# Shaping a nanobody against a TSCPD domain

The target, a TSCPD domain-containing protein from Desulfuromonadales: MTKSPRQRKLTGATYEISTGCGCVYVTCNDQDGQLFEVFAKLGKSGGCGSAIMEGLGRSISIGLRSGVDPADLVKTLQGIQCHRPPSCVDAVAKAVLEHVYSVEK

The starting binder, a nanobody: QVQLQESGGGLVQPGGSLRLSCAASGSISDAFAVGWYRQAPGKQREPVAISFSSGTINYAEPVKGRFTISRDNAQNKVYLQMNSLKPEDTAVYYCWLLGLYTFENSWGQGTQVTVSS

Backbone model:
Amino acid sequence: MTKSPRQRKLTGATYEISTGCGCVYVTCNDQDGQLFEVFAKLGKSGGCGSAIMEGLGRSISIGLRSGVDPADLVKTLQGIQCHRPPSCVDAVAKAVLEHVYSVEK
Amino acid sequence: QVQLQESGGGLVQPGGSLRLSCAASGSISDAFAVGWYRQAPGKQREPVAISFSSGTINYAEPVKGRFTISRDNAQNKVYLQMNSLKPEDTAVYYCWLLGLYTFENSWGQGTQVTVSS
Repeated sequence: MTKSPRQRKLTGATYEISTGCGCVYVTCNDQDGQLFEVFAKLGKSGGCGSAIMEGLGRSISIGLRSGVDPADLVKTLQGIQCHRPPSCVDAVAKAVLEHVYSVEK
Repeated sequence: QVQLQESGGGLVQPGGSLRLSCAASGSISDAFAVGWYRQAPGKQREPVAISFSSGTINYAEPVKGRFTISRDNAQNKVYLQMNSLKPEDTAVYYCWLLGLYTFENSWGQGTQVTVSS
């Protein structure tokens, strides 16, 4: 499986999702009408939480560019719990799901 | 699986209006999204209007400004107000629901809308 080349300009949307740990900002960009990459940023900067969210976004993006179905990503990530639900990972899943079904991208 | 039943379709002249209703057998406030799709003869089913649990509402470009989706969570109903109808809006209109935790699609049986002189 080979990672698809990226165009220099993509369009998409950024979703703000409230979580038990604050807001998560999820950017979903499309290429050729398909979800191509995802970036995730925790609203509160610093610490391991920010690094983990960046790593999650980069891992999702590699998967998407390698042909992973966004529905499979959502199924894997949604409902993951933490002690202050909803979790940041669940928030990423929900943002991806909304983006996949959006008609105003 | 939530069951969905559409009503309100029919024959209308260009420029006219129709209001579609969809009754759900379960709570729509627990859905991730509810909305309307349509399918014209010989074409693929396409989204028309989607109301997400986030509060975001999307409209397909050809219907923007003419159609309005709404819902009544207490009665578990979804509506589509269609104004300024055009012949190209002729299609079978389907109510649709995406489950919050299952991500399973639920579809109604469809209601025919025909816009003709």

The starting site centers on a helical face of the target bearing Lys94, Leu97, Glu98 and Tyr101. Target Val74, Lys75 and Gln78 lie alongside, and Ser102, Val103 and Glu104 form a tail. The binder covers the site with its three CDR loops and some framework. Residues are numbered sequentially along each chain, without an antibody numbering scheme.

All structures and effects on binding here come from prediction, not laboratory measurement. Each step modifies the running best, initially the starting binder, and is compared with it.

## CDR3 and the helices

If binder Asn105Glu is made, the variant is predicted to match the running best. Both side chains only graze target Tyr101, so the new charge seems to have little to act on. Asn105 stays.

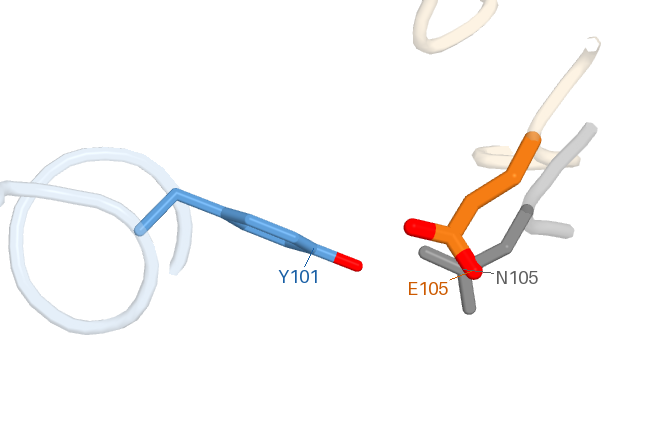
Asn105Glu near target Tyr101, with the old side chain in gray, the new one in orange and the target in blue. Here and below, any dashes link polar atoms that lie close in one sampled model; only those that persist from model to model count as bonds in the text.

The binder is next changed by Phe103Leu, and predicted binding improves. The ring touches target Val74, Lys75, Gln78 and Leu97, whereas leucine keeps only Gln78. Meanwhile, the backbone of binder Tyr101 gains a hydrogen bond to Gln78. The smaller side chain may let the loop settle more favorably. This variant becomes the running best.

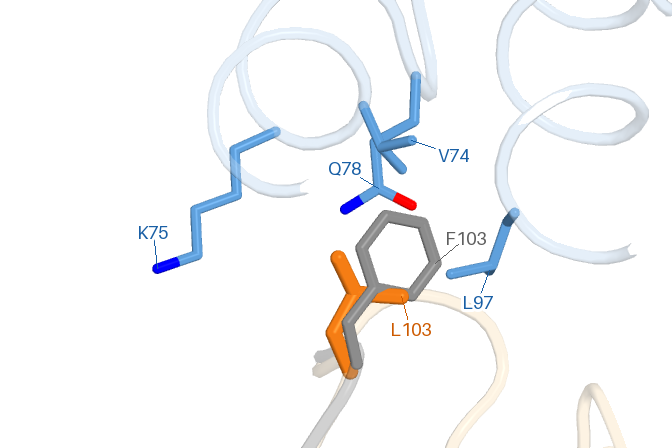
Phe103Leu with target Val74, Lys75, Gln78 and Leu97.

## CDR2, the helix and the tail

Predicted affinity after binder Ile57Thr is essentially unchanged. Either residue merely brushes target Glu104, so polarity probably matters little here. Ile57 is retained.

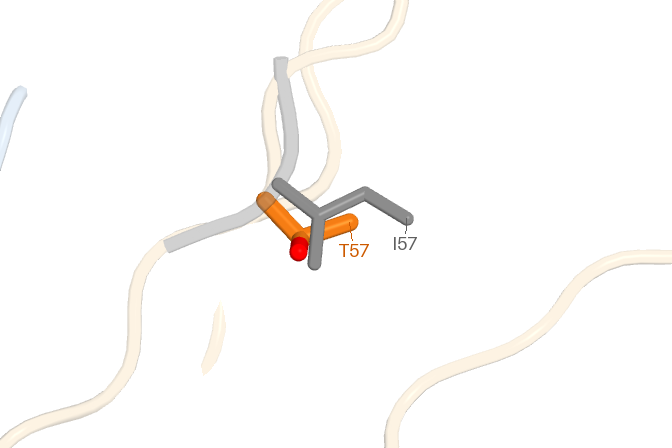
Ile57Thr, with no target residue close enough to be drawn.

Binder Asn58Asp appears to have little effect on modelled binding. Aspartate, similar in shape to asparagine, preserves the hydrogen bonds to target Ser102 and the Val103 backbone. It also brings negative charge close to target Glu104, apparently at little cost. The substitution is not adopted.

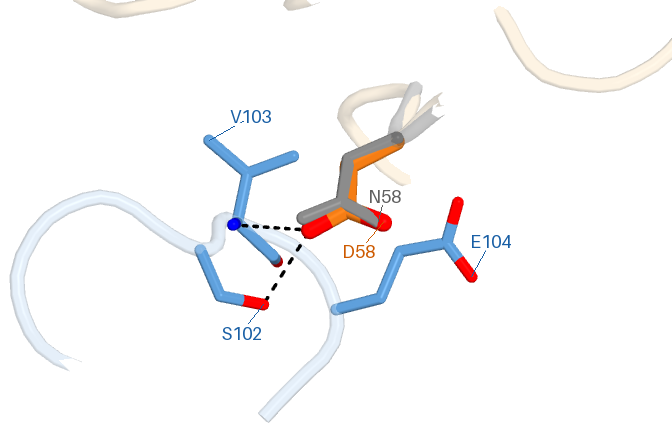
Asn58Asp beside target Ser102, Val103 and Glu104.

With Phe52Asn/Tyr101Gln in the binder, the running best is predicted to remain far superior. Beforehand, Phe52 rests against target Glu98 and Tyr101, and binder Tyr101 bonds to target Gln78 through its backbone. The variant cannot be placed reliably. Losing the Phe52 ring is a plausible cause, but the two substitutions cannot be separated.

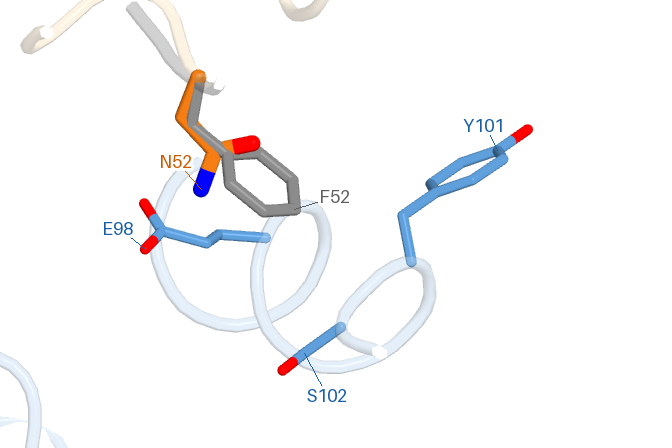
Phe52Asn, laid onto the earlier pose, with target Glu98, Tyr101 and Ser102.

Changing the binder by Ser54Asp/Asn58Asp severely impairs predicted binding and leaves no dependable pose. Since Asn58Asp alone is tolerated, suspicion falls on Asp54 or the combined charge. Ser54 donates a hydrogen bond to target Glu98, which an aspartate would be expected to repel. The pair is discarded.

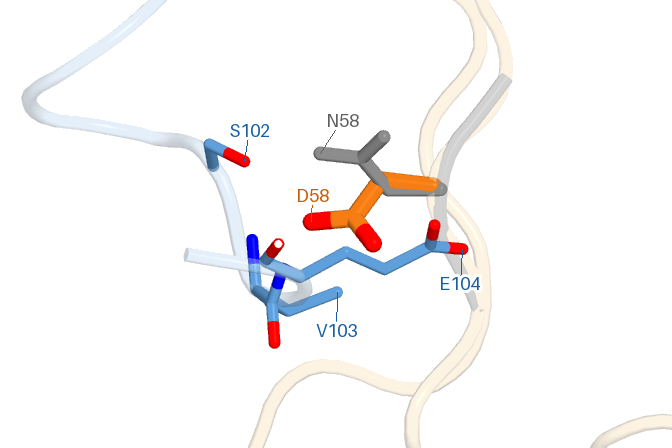
Asn58Asp from the paired variant, laid onto the earlier pose, with target Ser102, Val103 and Glu104.

Modelled affinity after binder Asn58Tyr is reduced. The ring gives up asparagine's hydrogen bonds to the tail and lies against target Tyr101 as the pose shifts. Binder Pro47, Ile50 and Thr56 find new contacts, but Phe32 loses target Leu97, Pro47 loses Val103, and Tyr59 loses its backbone bond to Glu104. Position 58 seems to need a compact polar group, and Asn58 stays.

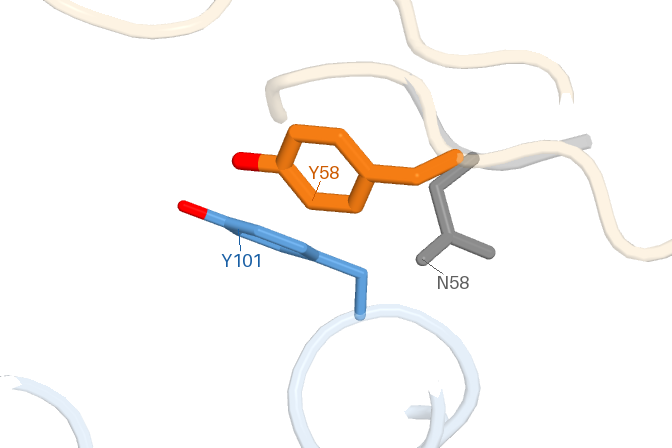
Asn58Tyr near target Tyr101, with the old binder laid onto the new pose.

## CDR1 and its neighbors on the helical face

Binder Phe32Arg/Leu103Glu appears to weaken predicted binding greatly, and no trustworthy pose emerges. In the running best, Phe32 spans target Lys94, Leu97 and Glu98, while Leu103 touches Gln78. Both substitutions put charge where nonpolar groups meet the target, so either could be responsible. Neither is kept.

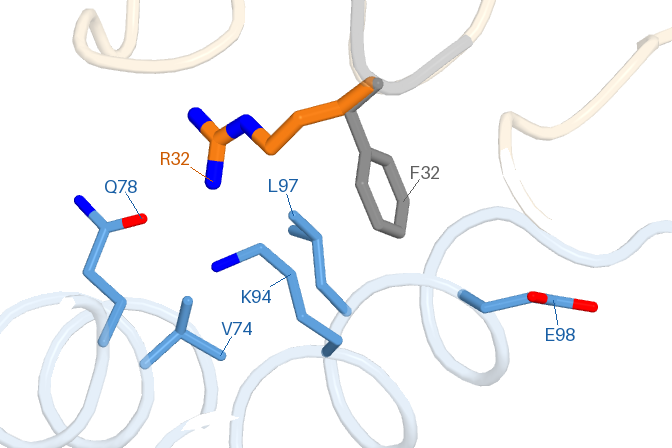
Phe32Arg, laid onto the earlier pose, with target Lys94, Leu97 and Glu98 among the residues drawn.

If the binder takes Leu98Tyr/Tyr101Asp, it is predicted to fall behind the running best. Tyr98 reaches the same target residues as leucine, Leu97 and Tyr101. Asp101, however, loses the backbone bond to target Gln78 and makes no lasting contact. That loss may explain the decline, though the extra bulk at 98 could contribute. The pair is set aside.

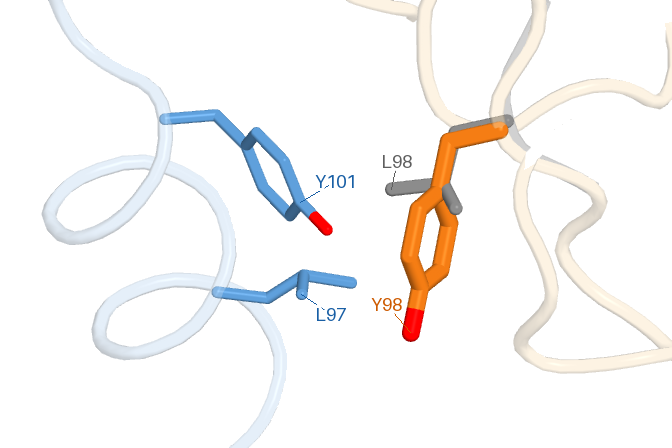
Leu98Tyr against target Leu97 and Tyr101.

The binder is changed by Phe32Tyr/Ser54Phe, and a large loss of predicted binding follows, with no reliable placement. Tyr32 adds a hydroxyl to the ring covering the helix, while Phe54 replaces a hydrogen-bond partner of target Glu98 with a bulky nonpolar group. Either might disrupt the fit, and both are dropped.

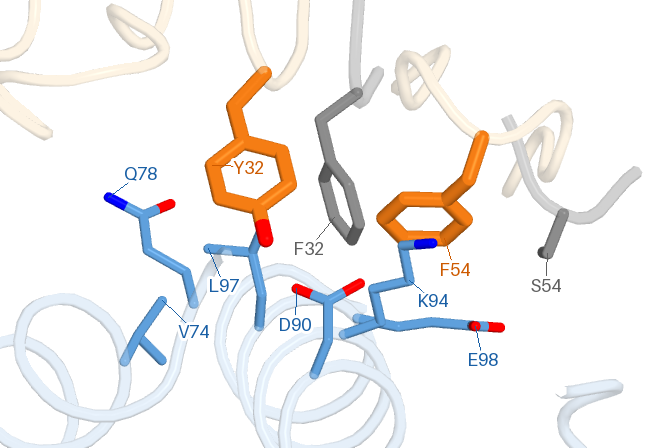
Phe32Tyr/Ser54Phe, with target Lys94, Leu97 and Glu98 among the residues drawn.

## Backbone contacts at the edges

Computed affinity after binder Tyr101Arg is about the same. Arginine preserves the bond to target Gln78, which uses the binder's main chain and evidently does not require a ring. Tyrosine stays.

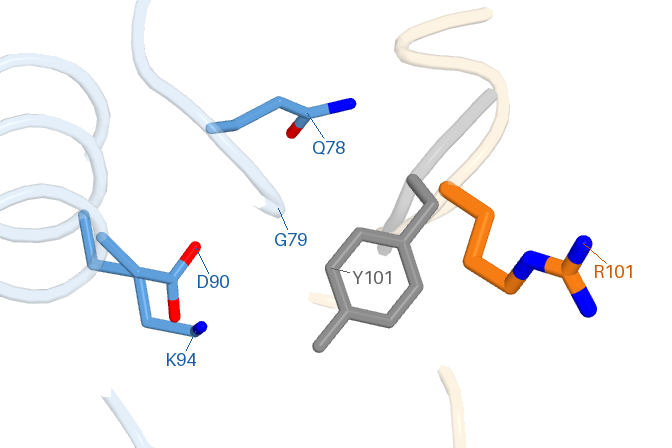
Tyr101Arg with target Gln78, Gly79, Asp90 and Lys94.

Binder Tyr59Val likewise appears to leave predicted binding unchanged. Its hydrogen bond to target Glu104 also comes from the backbone and survives the smaller side chain. The running best keeps Tyr59.

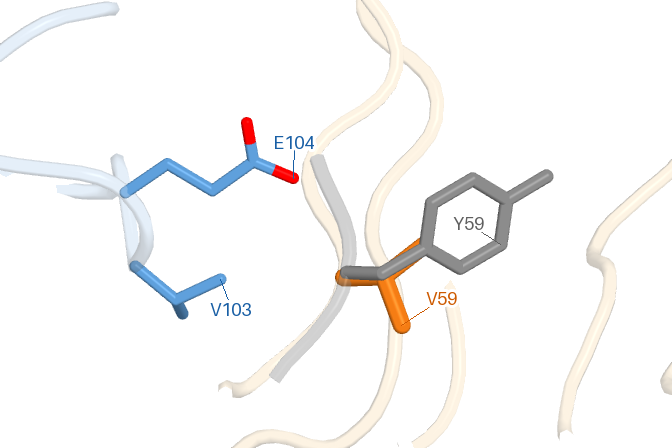
Tyr59Val beside target Val103 and Glu104.

## Around target Lys94 and Glu98

If binder Leu100Tyr goes ahead, the variant is predicted to outperform the running best. Both residues lie against target Lys94, and neighboring binder Tyr101 now touches target Gly79. A flat ring may suit the lysine's hydrocarbon stem, although the contacts change too little to establish why. Tyr100 is carried forward.

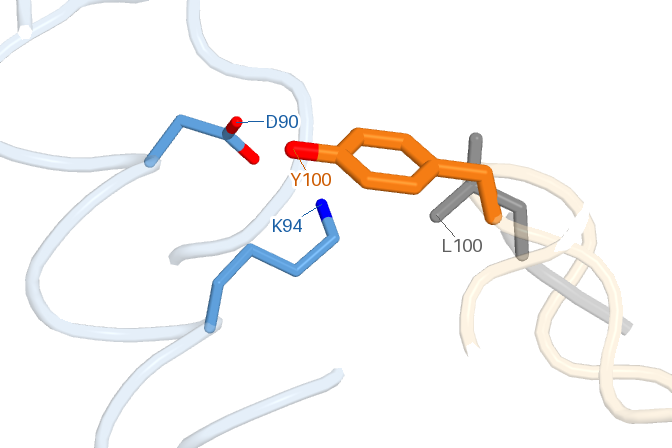
Leu100Tyr near target Asp90 and Lys94.

The binder is then changed by Ser54Thr/Thr56Arg, which enhances predicted binding. Both original residues hydrogen-bond to target Glu98. Thr54 keeps its bond and adds packing against Glu98 and Ile17. Arg56 forms a salt bridge with Glu98 and reaches a target strand, touching Tyr15 and bonding to the Glu16 backbone.

CDR3 adjusts too. Binder Tyr100 gains hydrogen bonds to target Gln78 and Asp90, while binder Tyr101 loses its Gln78 bond and Gly79 contact, and Leu103 leaves Gln78. Charge pairing and wider coverage probably help, but neither substitution can be credited alone. Both enter the running best.

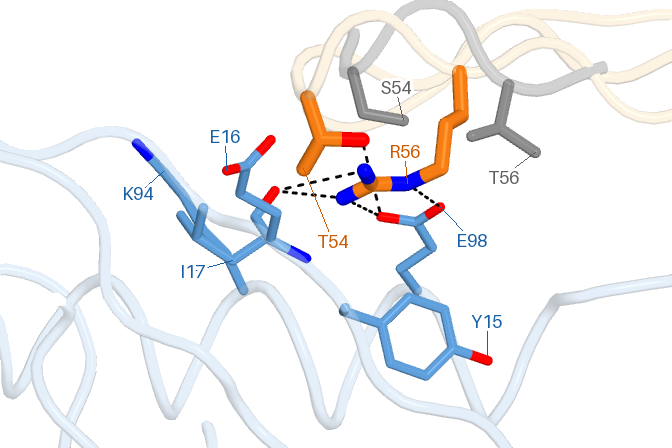
Ser54Thr/Thr56Arg with target Tyr15, Glu16, Ile17, Lys94 and Glu98.

## Rings at the interface

Predicted affinity after binder Phe32Val is sharply reduced. Valine retains target Leu97 but no longer reaches Lys94 or Glu98, and binder Leu98 also loses Leu97. Nonpolar character alone seems insufficient without the ring's breadth. Phe32 stays.

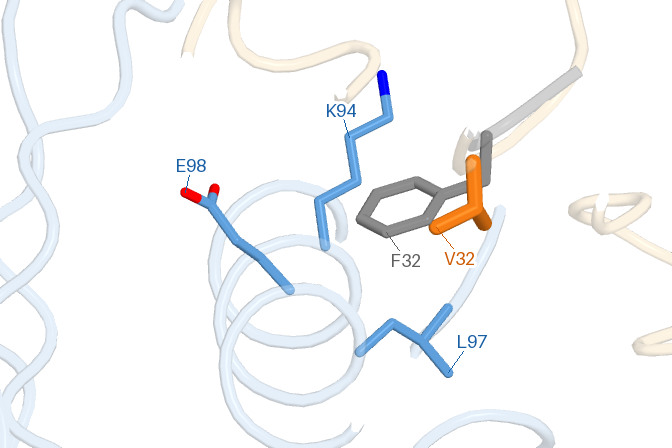
Phe32Val against target Lys94, Leu97 and Glu98.

Binder Phe52Ile/Tyr101Trp appears to impair modelled binding severely. Ile52 keeps target Glu98 but loses target Tyr101, while Trp101 adds target Gly79 to its Gln78 contact. Elsewhere in CDR2, Thr54 loses its packing against target Glu98, and Arg56 and Asn58 lose their bonds to Glu16 and Ser102, respectively. This suggests that Phe52 supports the loop, though tryptophan's effect is not isolated. Neither substitution is retained.

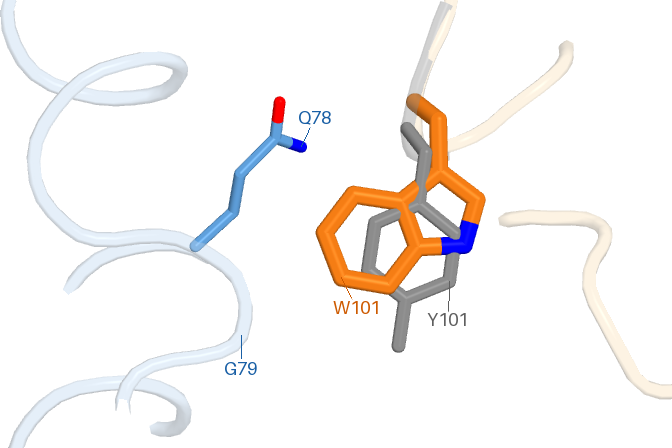
Tyr101Trp beside target Gln78 and Gly79.

## The resulting interface

The overall best carries Ser54Thr/Thr56Arg/Leu100Tyr/Phe103Leu: QVQLQESGGGLVQPGGSLRLSCAASGSISDAFAVGWYRQAPGKQREPVAISFSTGRINYAEPVKGRFTISRDNAQNKVYLQMNSLKPEDTAVYYCWLLGYYTLENSWGQGTQVTVSS

Its interface is confidently modelled, and it is predicted to bind far better than the starting nanobody.

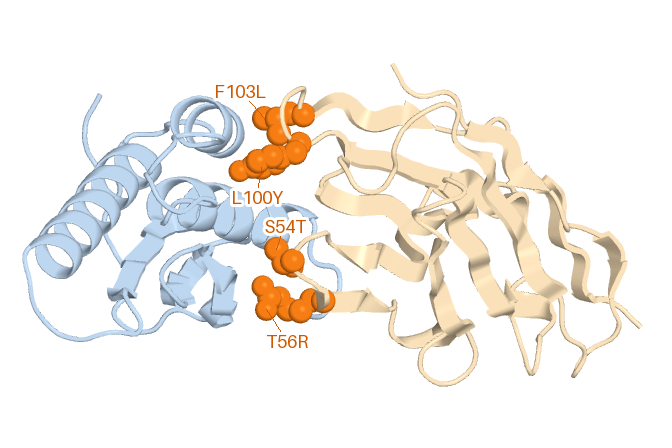
The final complex, with the target in pale blue, the binder in pale orange and the side chains that differ from the start as orange spheres.

The predictions favor a nonpolar cover over the target's helical face. Binder Phe32 spans Lys94, Leu97 and Glu98, while Phe52, Trp96 and Leu98 meet target Tyr101. The evidence for a ring is direct at position 32 and only suggestive at 52. In CDR3, they favor tyrosine at 100, reaching target Gln78, Asp90 and Lys94, and leucine at 103, which in the final model sits against target Val74, Lys75 and Leu97.

Around target Glu98, the favored pairing is a small hydroxyl side chain at binder 54 and arginine at 56. The target's tail suits a compact hydrogen-bonding residue at binder 58. Binder positions 57, 59 and 105 each tolerate the alternative tried, and 101 accepts arginine.

The predictions argue against shrinking Phe32 or placing a ring at 58. Less certainly, because these substitutions come in pairs, they also disfavor removing the ring at 52, acid or bulk at 54, and charge at 32 or 103.